Nanobody variants against a Mucilaginibacter LiaF-like protein

The target is the cell wall-active antibiotics response LiaF-like C-terminal domain-containing protein from Mucilaginibacter.

Target sequence: MINTAIPFAANPTDSIDSNTVFGEVRKIIISKDFKGGKINNVFGKTELDFTNADIHGLAVLDISETFGETIIIVPEDWRVETDQTLIMATYEDNRQAGAQNINHNKVLIITGCSIFASIKVVRRQY

Starting nanobody, numbered sequentially along the chain: QVQLQESGGGLVQAGGSLRLSCAASGTISSRDVMGWYRQAPGKEREFVATILSSGRTLYADSVKGRFTISRDNAKNTVYLQMNSLKPEDTAVYYCAVVNLGADPYPPFYLYWGQGTQVTVSS

Predicted starting complex, target first:
């Protein structure tokens, strides 16, 4: 059987896209079943705020970044993993080591490629 | 569009093994993320395993060491080898593909199979 229909279609509010060329973008994500998305950042700054979002299983965030900066703010219990290709670029996950209550059914994969750029995963401060 | 064909489910005794397969066709990229989820009656769908474009594998803690995910890129097929099966593994297993495409631009798509039943009797 060829399955051309999507049995569990992604809700448009459960995914993001962002294309930034010169500028700063801040997106607040409130999806309670976030699925992922695609970010393209060239000479820009992007902040993604997941403080009030949730994941049930795996979400994949594909970030293509050149001469840019991306800050990703996540709840403390998310498991964040990177599969990024870094070329003269940095990836930092500064959530505290030993943080309690990591929920292994809330996994965020950061993939894609960063060139002369940075990605930083942080906790939101109150 | 992406089409998914699942196979390999069935009834098995505790301690036994099954191998699930999911063939993906249509517009598939090597960057696409393929994996498996499962849902038992009355429970939330849960992540089981995924294989990343780099070849790295990730597993839910409940299956680590017992299940192995692999991918044959020539066939666009992902496999889940399930060993040492327990009654708690009983669920409908769904293949999933996160379709990223060859470039960084939208759209982002998530495709699911129709699922295959795995039943583990004691």
């Amino acid at each position: 059987m060829i399955n051309t229909a999507i049995p569990f279609a992604a809700n448009p509010t459960d995914s993001i896209d962002s294309n930034t060329v010169f500028g700063e973008v801040r997106k607040i994500i409130i999806s309670k079943d976030f699925k992922g998305g695609k970010i393209n950042n060239v000479f820009g700054k992007t902040e993604l705020d997941f403080t009030n979002a949730d994941i049930h299983g795996l979400a994949v965030l594909d970030i293509s970044e050149t001469f840019g900066e991306t800050i990703i703010i996540v709840p403390e219990d998310w498991r964040v993993e990177t599969d990024q290709t870094l070329i003269m670029a940095t990836y930092e996950d500064n959530r505290q080591a030993g943080a309690q209550n990591i929920n292994h059914n809330k996994v965020l994969i950061i993939t894609g490629c960063s060139i002369f750029a940075s990605i930083k995963v942080v906790r939101r401060q109150y | 569009q992406v089409q998914l064909q699942e196979s390999g489910g069935g009834l098995v005794q505790a301690g036994g093994s099954l191998r699930l397969s999911c063939a993906a066709s249509g517009t598939i990229s090597s960057r696409d993320v393929m994996g498996w989820y499962r849902q038992a009656p009355g429970k939330e769908r849960e992540f089981v395993a995924t294989i990343l474009s780099s070849g790295r594998t990730l597993y839910a803690d409940s299956v680590k060491g017992r299940f192995t995910i692999s991918r044959d890129n020539a066939k666009n097929t992902v496999y889940l080898q399930m060993n040492s099966l327990k009654p708690e593994d009983t669920a409908v297993y769904y293949c999933a593909v996160v379709n990223l495409g060859a470039d960084p631009y939208p759209p982002f798509y998530l495709y699911w199979g129709q699922g295959t039943q795995v039943t583990v009797s004691s």

Every structure and binding outcome here is computed, and none is measured.

1. When R56Y/L58P/L100T/F108L is introduced into the starting nanobody, predicted binding declines sharply. In the parent sequence, CDR2 residue R56 forms a salt bridge with target E81, and binder L58 rests against target E81 and I109. In CDR3, L100 covers target V60, and F108 lies over target S15, K35, G36 and G37. The variant cannot be placed reliably, so its contacts are unknown. Losing the charge and putting proline into a strand are both plausible costs.

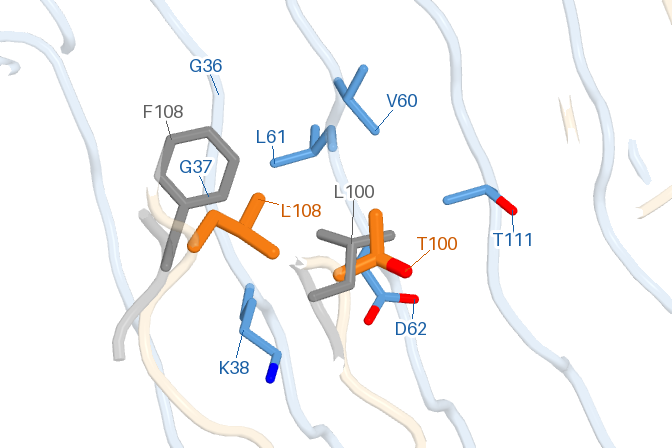
F108L and L100T are overlaid on the parent pose near target G36, G37, K38 and V60, with old side chains gray, new ones orange and target residues blue. Only one of the repeated predictions is pictured each time, with dashes for its possible hydrogen bonds; the discussion ignores those that don't recur across predictions.

2. With R56K/L58E/Y105R/P107D, predicted binding suffers badly. No dependable complex emerges. Lysine keeps the charge at binder position 56, but glutamate at 58 would sit beside target E81, where repulsion is likely. Y105R also removes a ring that lay against target N40, so no single mutation can be blamed.

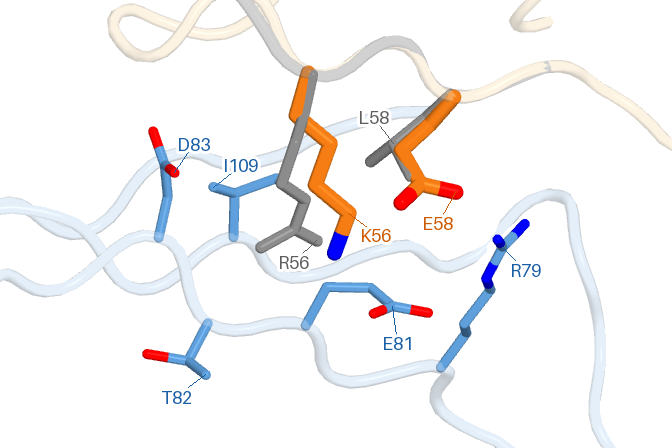
L58E and R56K are overlaid on the parent pose beside target R79, E81 and I109.

3. Variant V33Y/L52P/L58Y/V98R is predicted to be affinity-lowering. Binder Y33 adds a hydrogen bond to target D83, R98 reaches the backbone of target K35 and L58, and Y58 keeps the leucine's partners. However, binder P52 gives up the packing against target D83 and I109, and CDR2 loses its links from S54 to target D83 and from R56 to target E81. The new bonds apparently do not compensate.

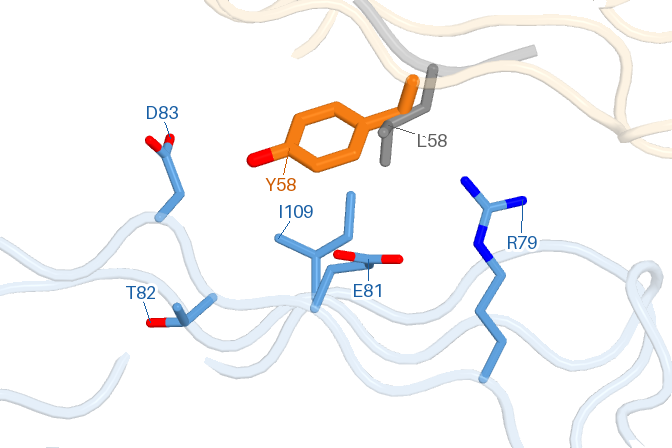
L58Y is shown with target R79, E81 and I109.

4. The sequence containing S54H/Y59Q/D103E/F108E is expected to bind the target more loosely. Binder H54 loses the serine's hydrogen bond to target D83, and E103 loses a backbone bond to target K38, although Q59 gains one to target R79. Binder E108 makes no lasting contact, perhaps because the glycines at target 36 and 37 offer a flat surface that suits a carboxylate poorly.

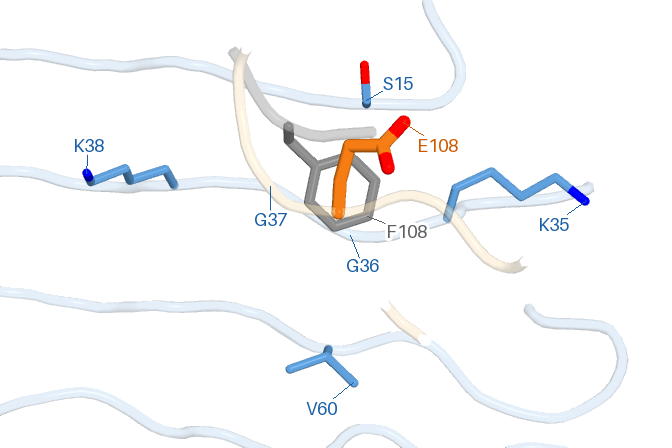
F108E is shown with target S15, K35, G36 and G37.

5. When L58W/P104Q/P106Y is introduced into the parent sequence, modelled binding declines steeply. The binding mode becomes uncertain. Tryptophan may be too large for the leucine's place against target E81 and I109. Replacing two prolines, of which P106 touched target D17, may also loosen CDR3.

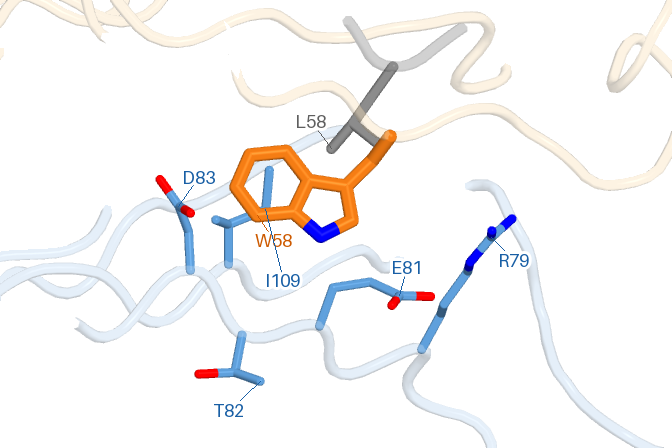
L58W is shown beside target E81, D83 and I109.

6. With V98D/D103R/P104T/F108Y, computed binding suffers. Binder Y108 still covers target G36 and G37 and adds a hydrogen bond to the latter's backbone. But binder D98 only grazes target V60, a nonpolar partner better matched to valine, and R103 and T104 hold no stable contact. Both backbone bonds from binder positions 100 and 103 to target K38 disappear, as does the salt bridge from binder R31 to target D62.

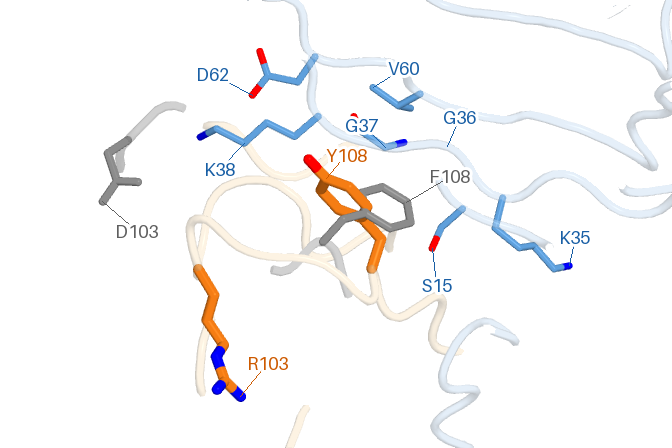
F108Y and D103R are shown with target G36, G37, K38 and D62.

7. Variant T50S/L58W/Y111W is predicted to be strongly affinity-lowering. In the parent sequence, T50 touches target L58 and Y111 touches target I6. Serine removes a methyl group from the first contact, and both tryptophans add bulk. Without a trustworthy pose the cause stays open, though L58W is shared with variant 5.

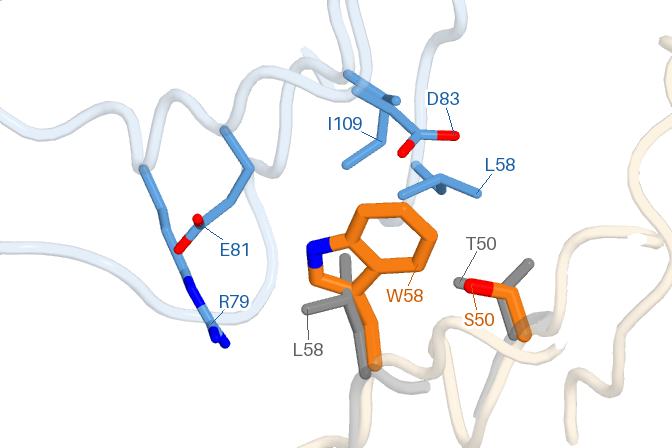
L58W and T50S are overlaid on the parent pose near target L58, E81 and I109.

8. The sequence containing S53G/P104N/F108L/L110E is predicted to bind the target more tightly. Binder E110 adds a salt bridge to target K35, which leucine could only lean against, and pairs backbone to backbone with target F8. Binder L108 stays on target K35 and G36 and pairs likewise with target A10. Binder G53 and N104 make only glancing contact. This suggests a gain around positions 108 and 110, although neither is tested alone and F108L also appeared in variant 1. All four mutations enter the parent sequence.

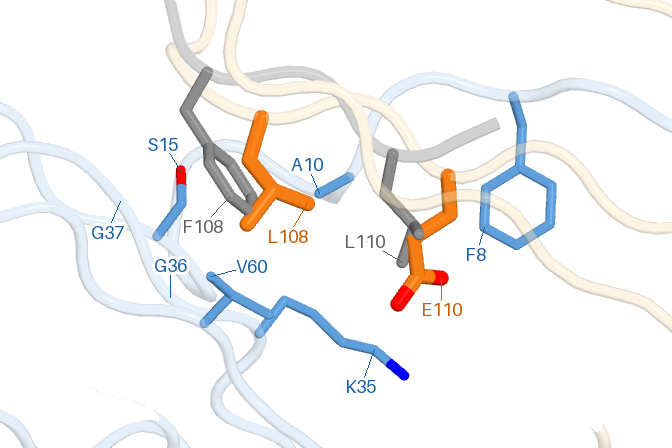
F108L and L110E are shown with target F8, A10, K35 and G36.

9. When L52R/L100I/D103N is introduced into this parent sequence, predicted binding declines. Binder I100 keeps target V60 but trades target G37 and K38 for D62, and binder N103 has no stable partner. Binder R52 still lies against target D83 and I109, yet its neighbour R56 loses the salt bridge to target E81. A second arginine may unsettle CDR2.

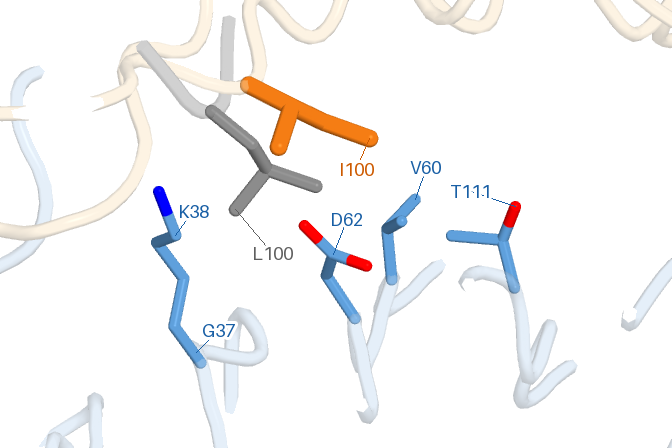
L100I is shown with target G37, K38, V60 and D62.

10. With V33I/L58F/L108R, modelled binding suffers heavily. Binder R108 leaves target A10 and G36 to bond with the backbone of target K35 and L58. Binder I33 moves from target V60 to L58 and I109, and binder F58 extends to target R79 and V107. These contacts come with a shifted pose that breaks the salt bridge from binder R31 to target D62, which may help explain the loss.

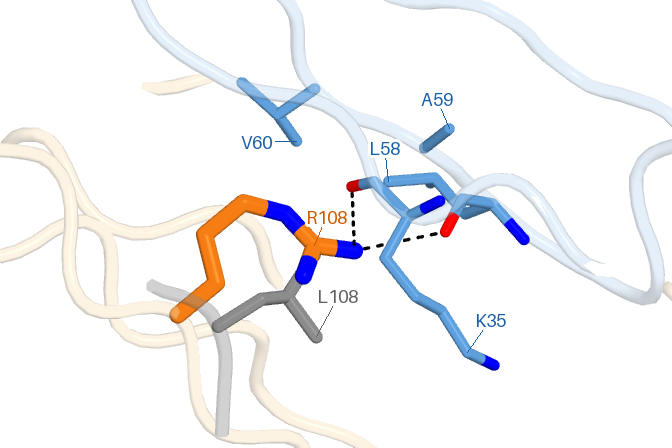
L108R is shown near target K35, L58 and V60, with the parent binder overlaid on the new pose.

11. Variant R31S/L100G/L108T is computed to be strongly affinity-lowering. Binder S31 cannot replace the salt bridge to target D62, and G100 has no side chain to cover target G37, K38 and V60. Binder T108 stays on target K35 and G36 but loses the backbone bond to target A10. The pose moves, plausibly because several supports go at once.

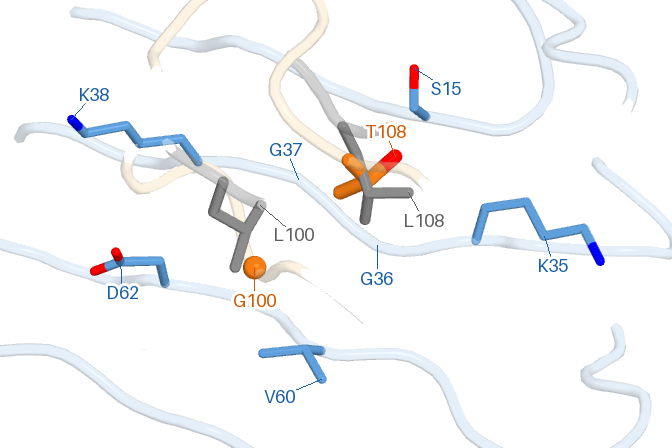
L108T and L100G are shown with target K35, G36, G37, K38 and V60.

12. The sequence containing P106E/L108I/E110R is expected to bind the target more tightly. The pose shifts, and these positions release target F8, A9, A10 and P12. Binder I108 settles on target G37 and K38, while backbone hydrogen bonds form from binder D103 and E106 to target K38 and from binder N104 to target N40. Binder R110 bonds to the backbone of target K35 and L58. This network seems to outweigh exchanging a salt bridge for a like charge beside target K35. The variant becomes the parent sequence.

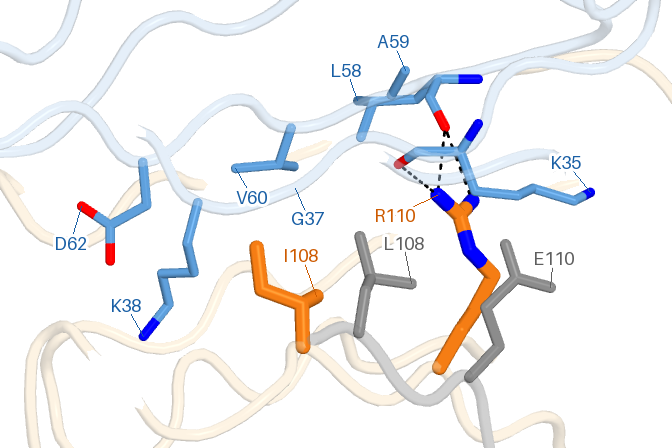
L108I and E110R are shown with target K35, G37, K38 and L58.

13. When G53D/L58F/E106P is introduced into the parent sequence, predicted binding declines sharply. Binder G53 made a backbone hydrogen bond to target D83, whereas aspartate brings a probably repulsive charge there. Binder F58 keeps target E81 but loses target R79, and binder P106 trades the bond to target K38 for packing against target D17. The nanobody shifts, and its F47 and T50 come off target L58.

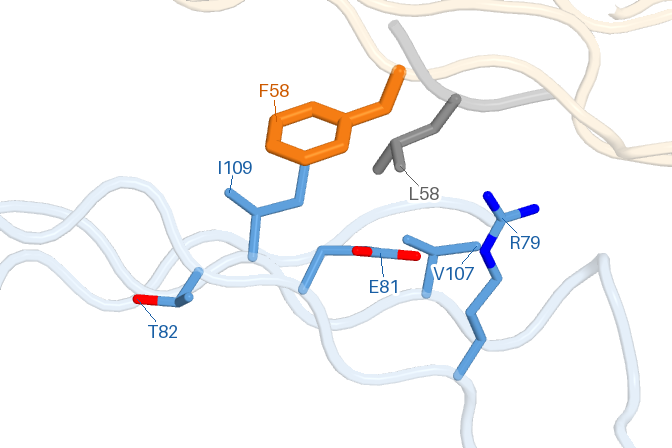
L58F is shown with target R79, E81, V107 and I109.

14. With G53I/S54L/L100K/Y105W, computed binding suffers greatly. Binder I53 and W105 preserve the earlier contacts, and K100 keeps its backbone bond to target K38 while reaching target D62 and T111. The evident loss is at binder 54, where leucine makes neither of serine's hydrogen bonds to target D83. The contacts do not fully explain so large a drop.

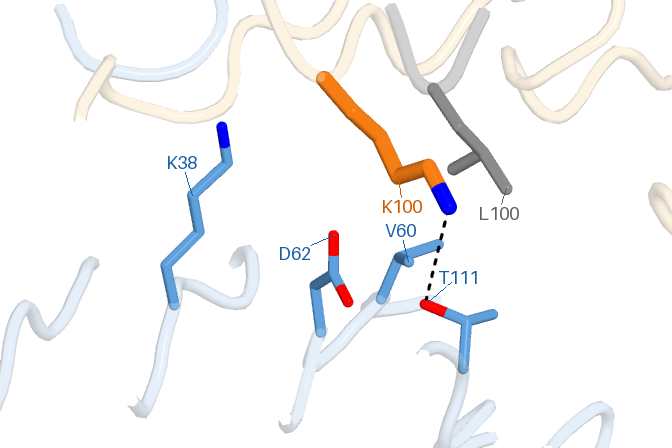
L100K is shown with target K38, V60, D62 and T111.

15. Variant V33I/G53S/Y109K is predicted to be affinity-enhancing. Binder I33 sits against target V60, which valine only brushed in this pose. Binder S53 keeps the backbone bond to target D83, position 109 has no lasting contact before or after, and binder E44 gains a hydrogen bond to target H56. The extra carbon at 33 may fill a gap, but variant 10 suggests that any benefit depends on context. All three mutations are carried forward.

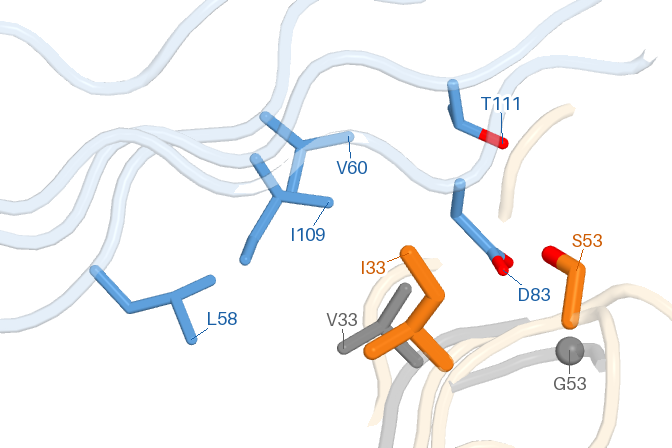
G53S and V33I are shown with target V60, D83 and I109.

16. The sequence containing R31H/I33Y/D103Q/I108Y is predicted to bind the target far more loosely. Binder H31 loses the salt bridge to target D62, and Q103 and L100 lose their backbone bonds to target K38. Binder Y108 still covers target G37 and K38, and Y33 adds hydrogen bonds to target D83 and T111. The pose shifts, possibly to accommodate the rings, and binder S54 loses a bond to target D83, as it did with Y33 in variant 3.

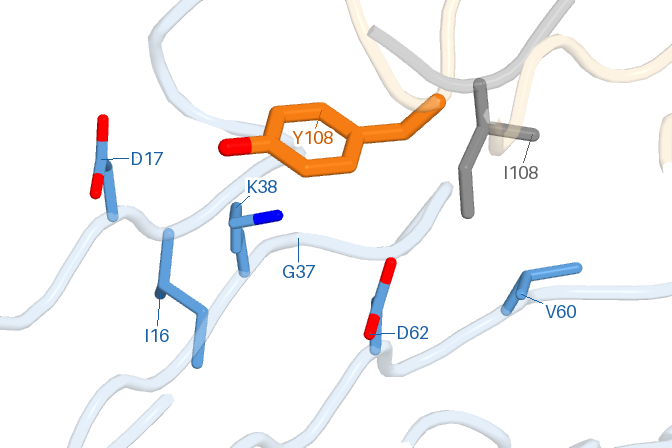
I108Y is shown with target D17, G37 and K38.

The best design is variant 15, whose confidently modelled complex is predicted to bind far better than the start. Its net mutations are V33I/P104N/P106E/F108I/Y109K/L110R, with position 53 back at serine.

Final sequence: QVQLQESGGGLVQAGGSLRLSCAASGTISSRDIMGWYRQAPGKEREFVATILSSGRTLYADSVKGRFTISRDNAKNTVYLQMNSLKPEDTAVYYCAVVNLGADNYEPIKRYWGQGTQVTVSS

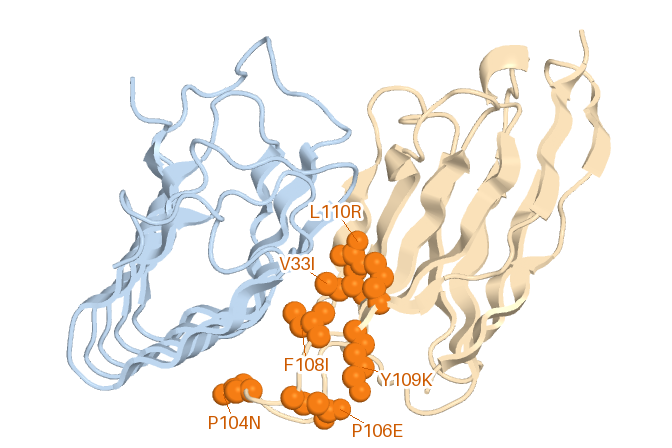
The final complex shows the target in pale blue and the binder in pale orange, with side chains that differ from the start as orange spheres.

The predictions favor a binder that covers a nonpolar patch and pairs with the acids around it, although grouped mutations make each positional preference an inference. Binder Y37, F47 and T50 cover target L58, the aliphatic I33 and V98 cover target V60, and L52 meets target I109. Arginines at binder 31 and 56 pair with target D62 and E81, and a small hydroxyl side chain at binder 54 suits target D83. In CDR3, the favored arrangement has backbone bonds from L100, D103 and E106 to target K38, N104 bonding to target N40 and S64, an aliphatic residue at 108, and R110 reaching the backbone of target K35 and L58.

The predictions also favor keeping binder L58, L100 and D103, since every variant replacing one of them fares worse. Other binder changes to avoid are tyrosine at 33, proline in CDR2, an acid at 53, bulk at 54, and charge at 98 or 108.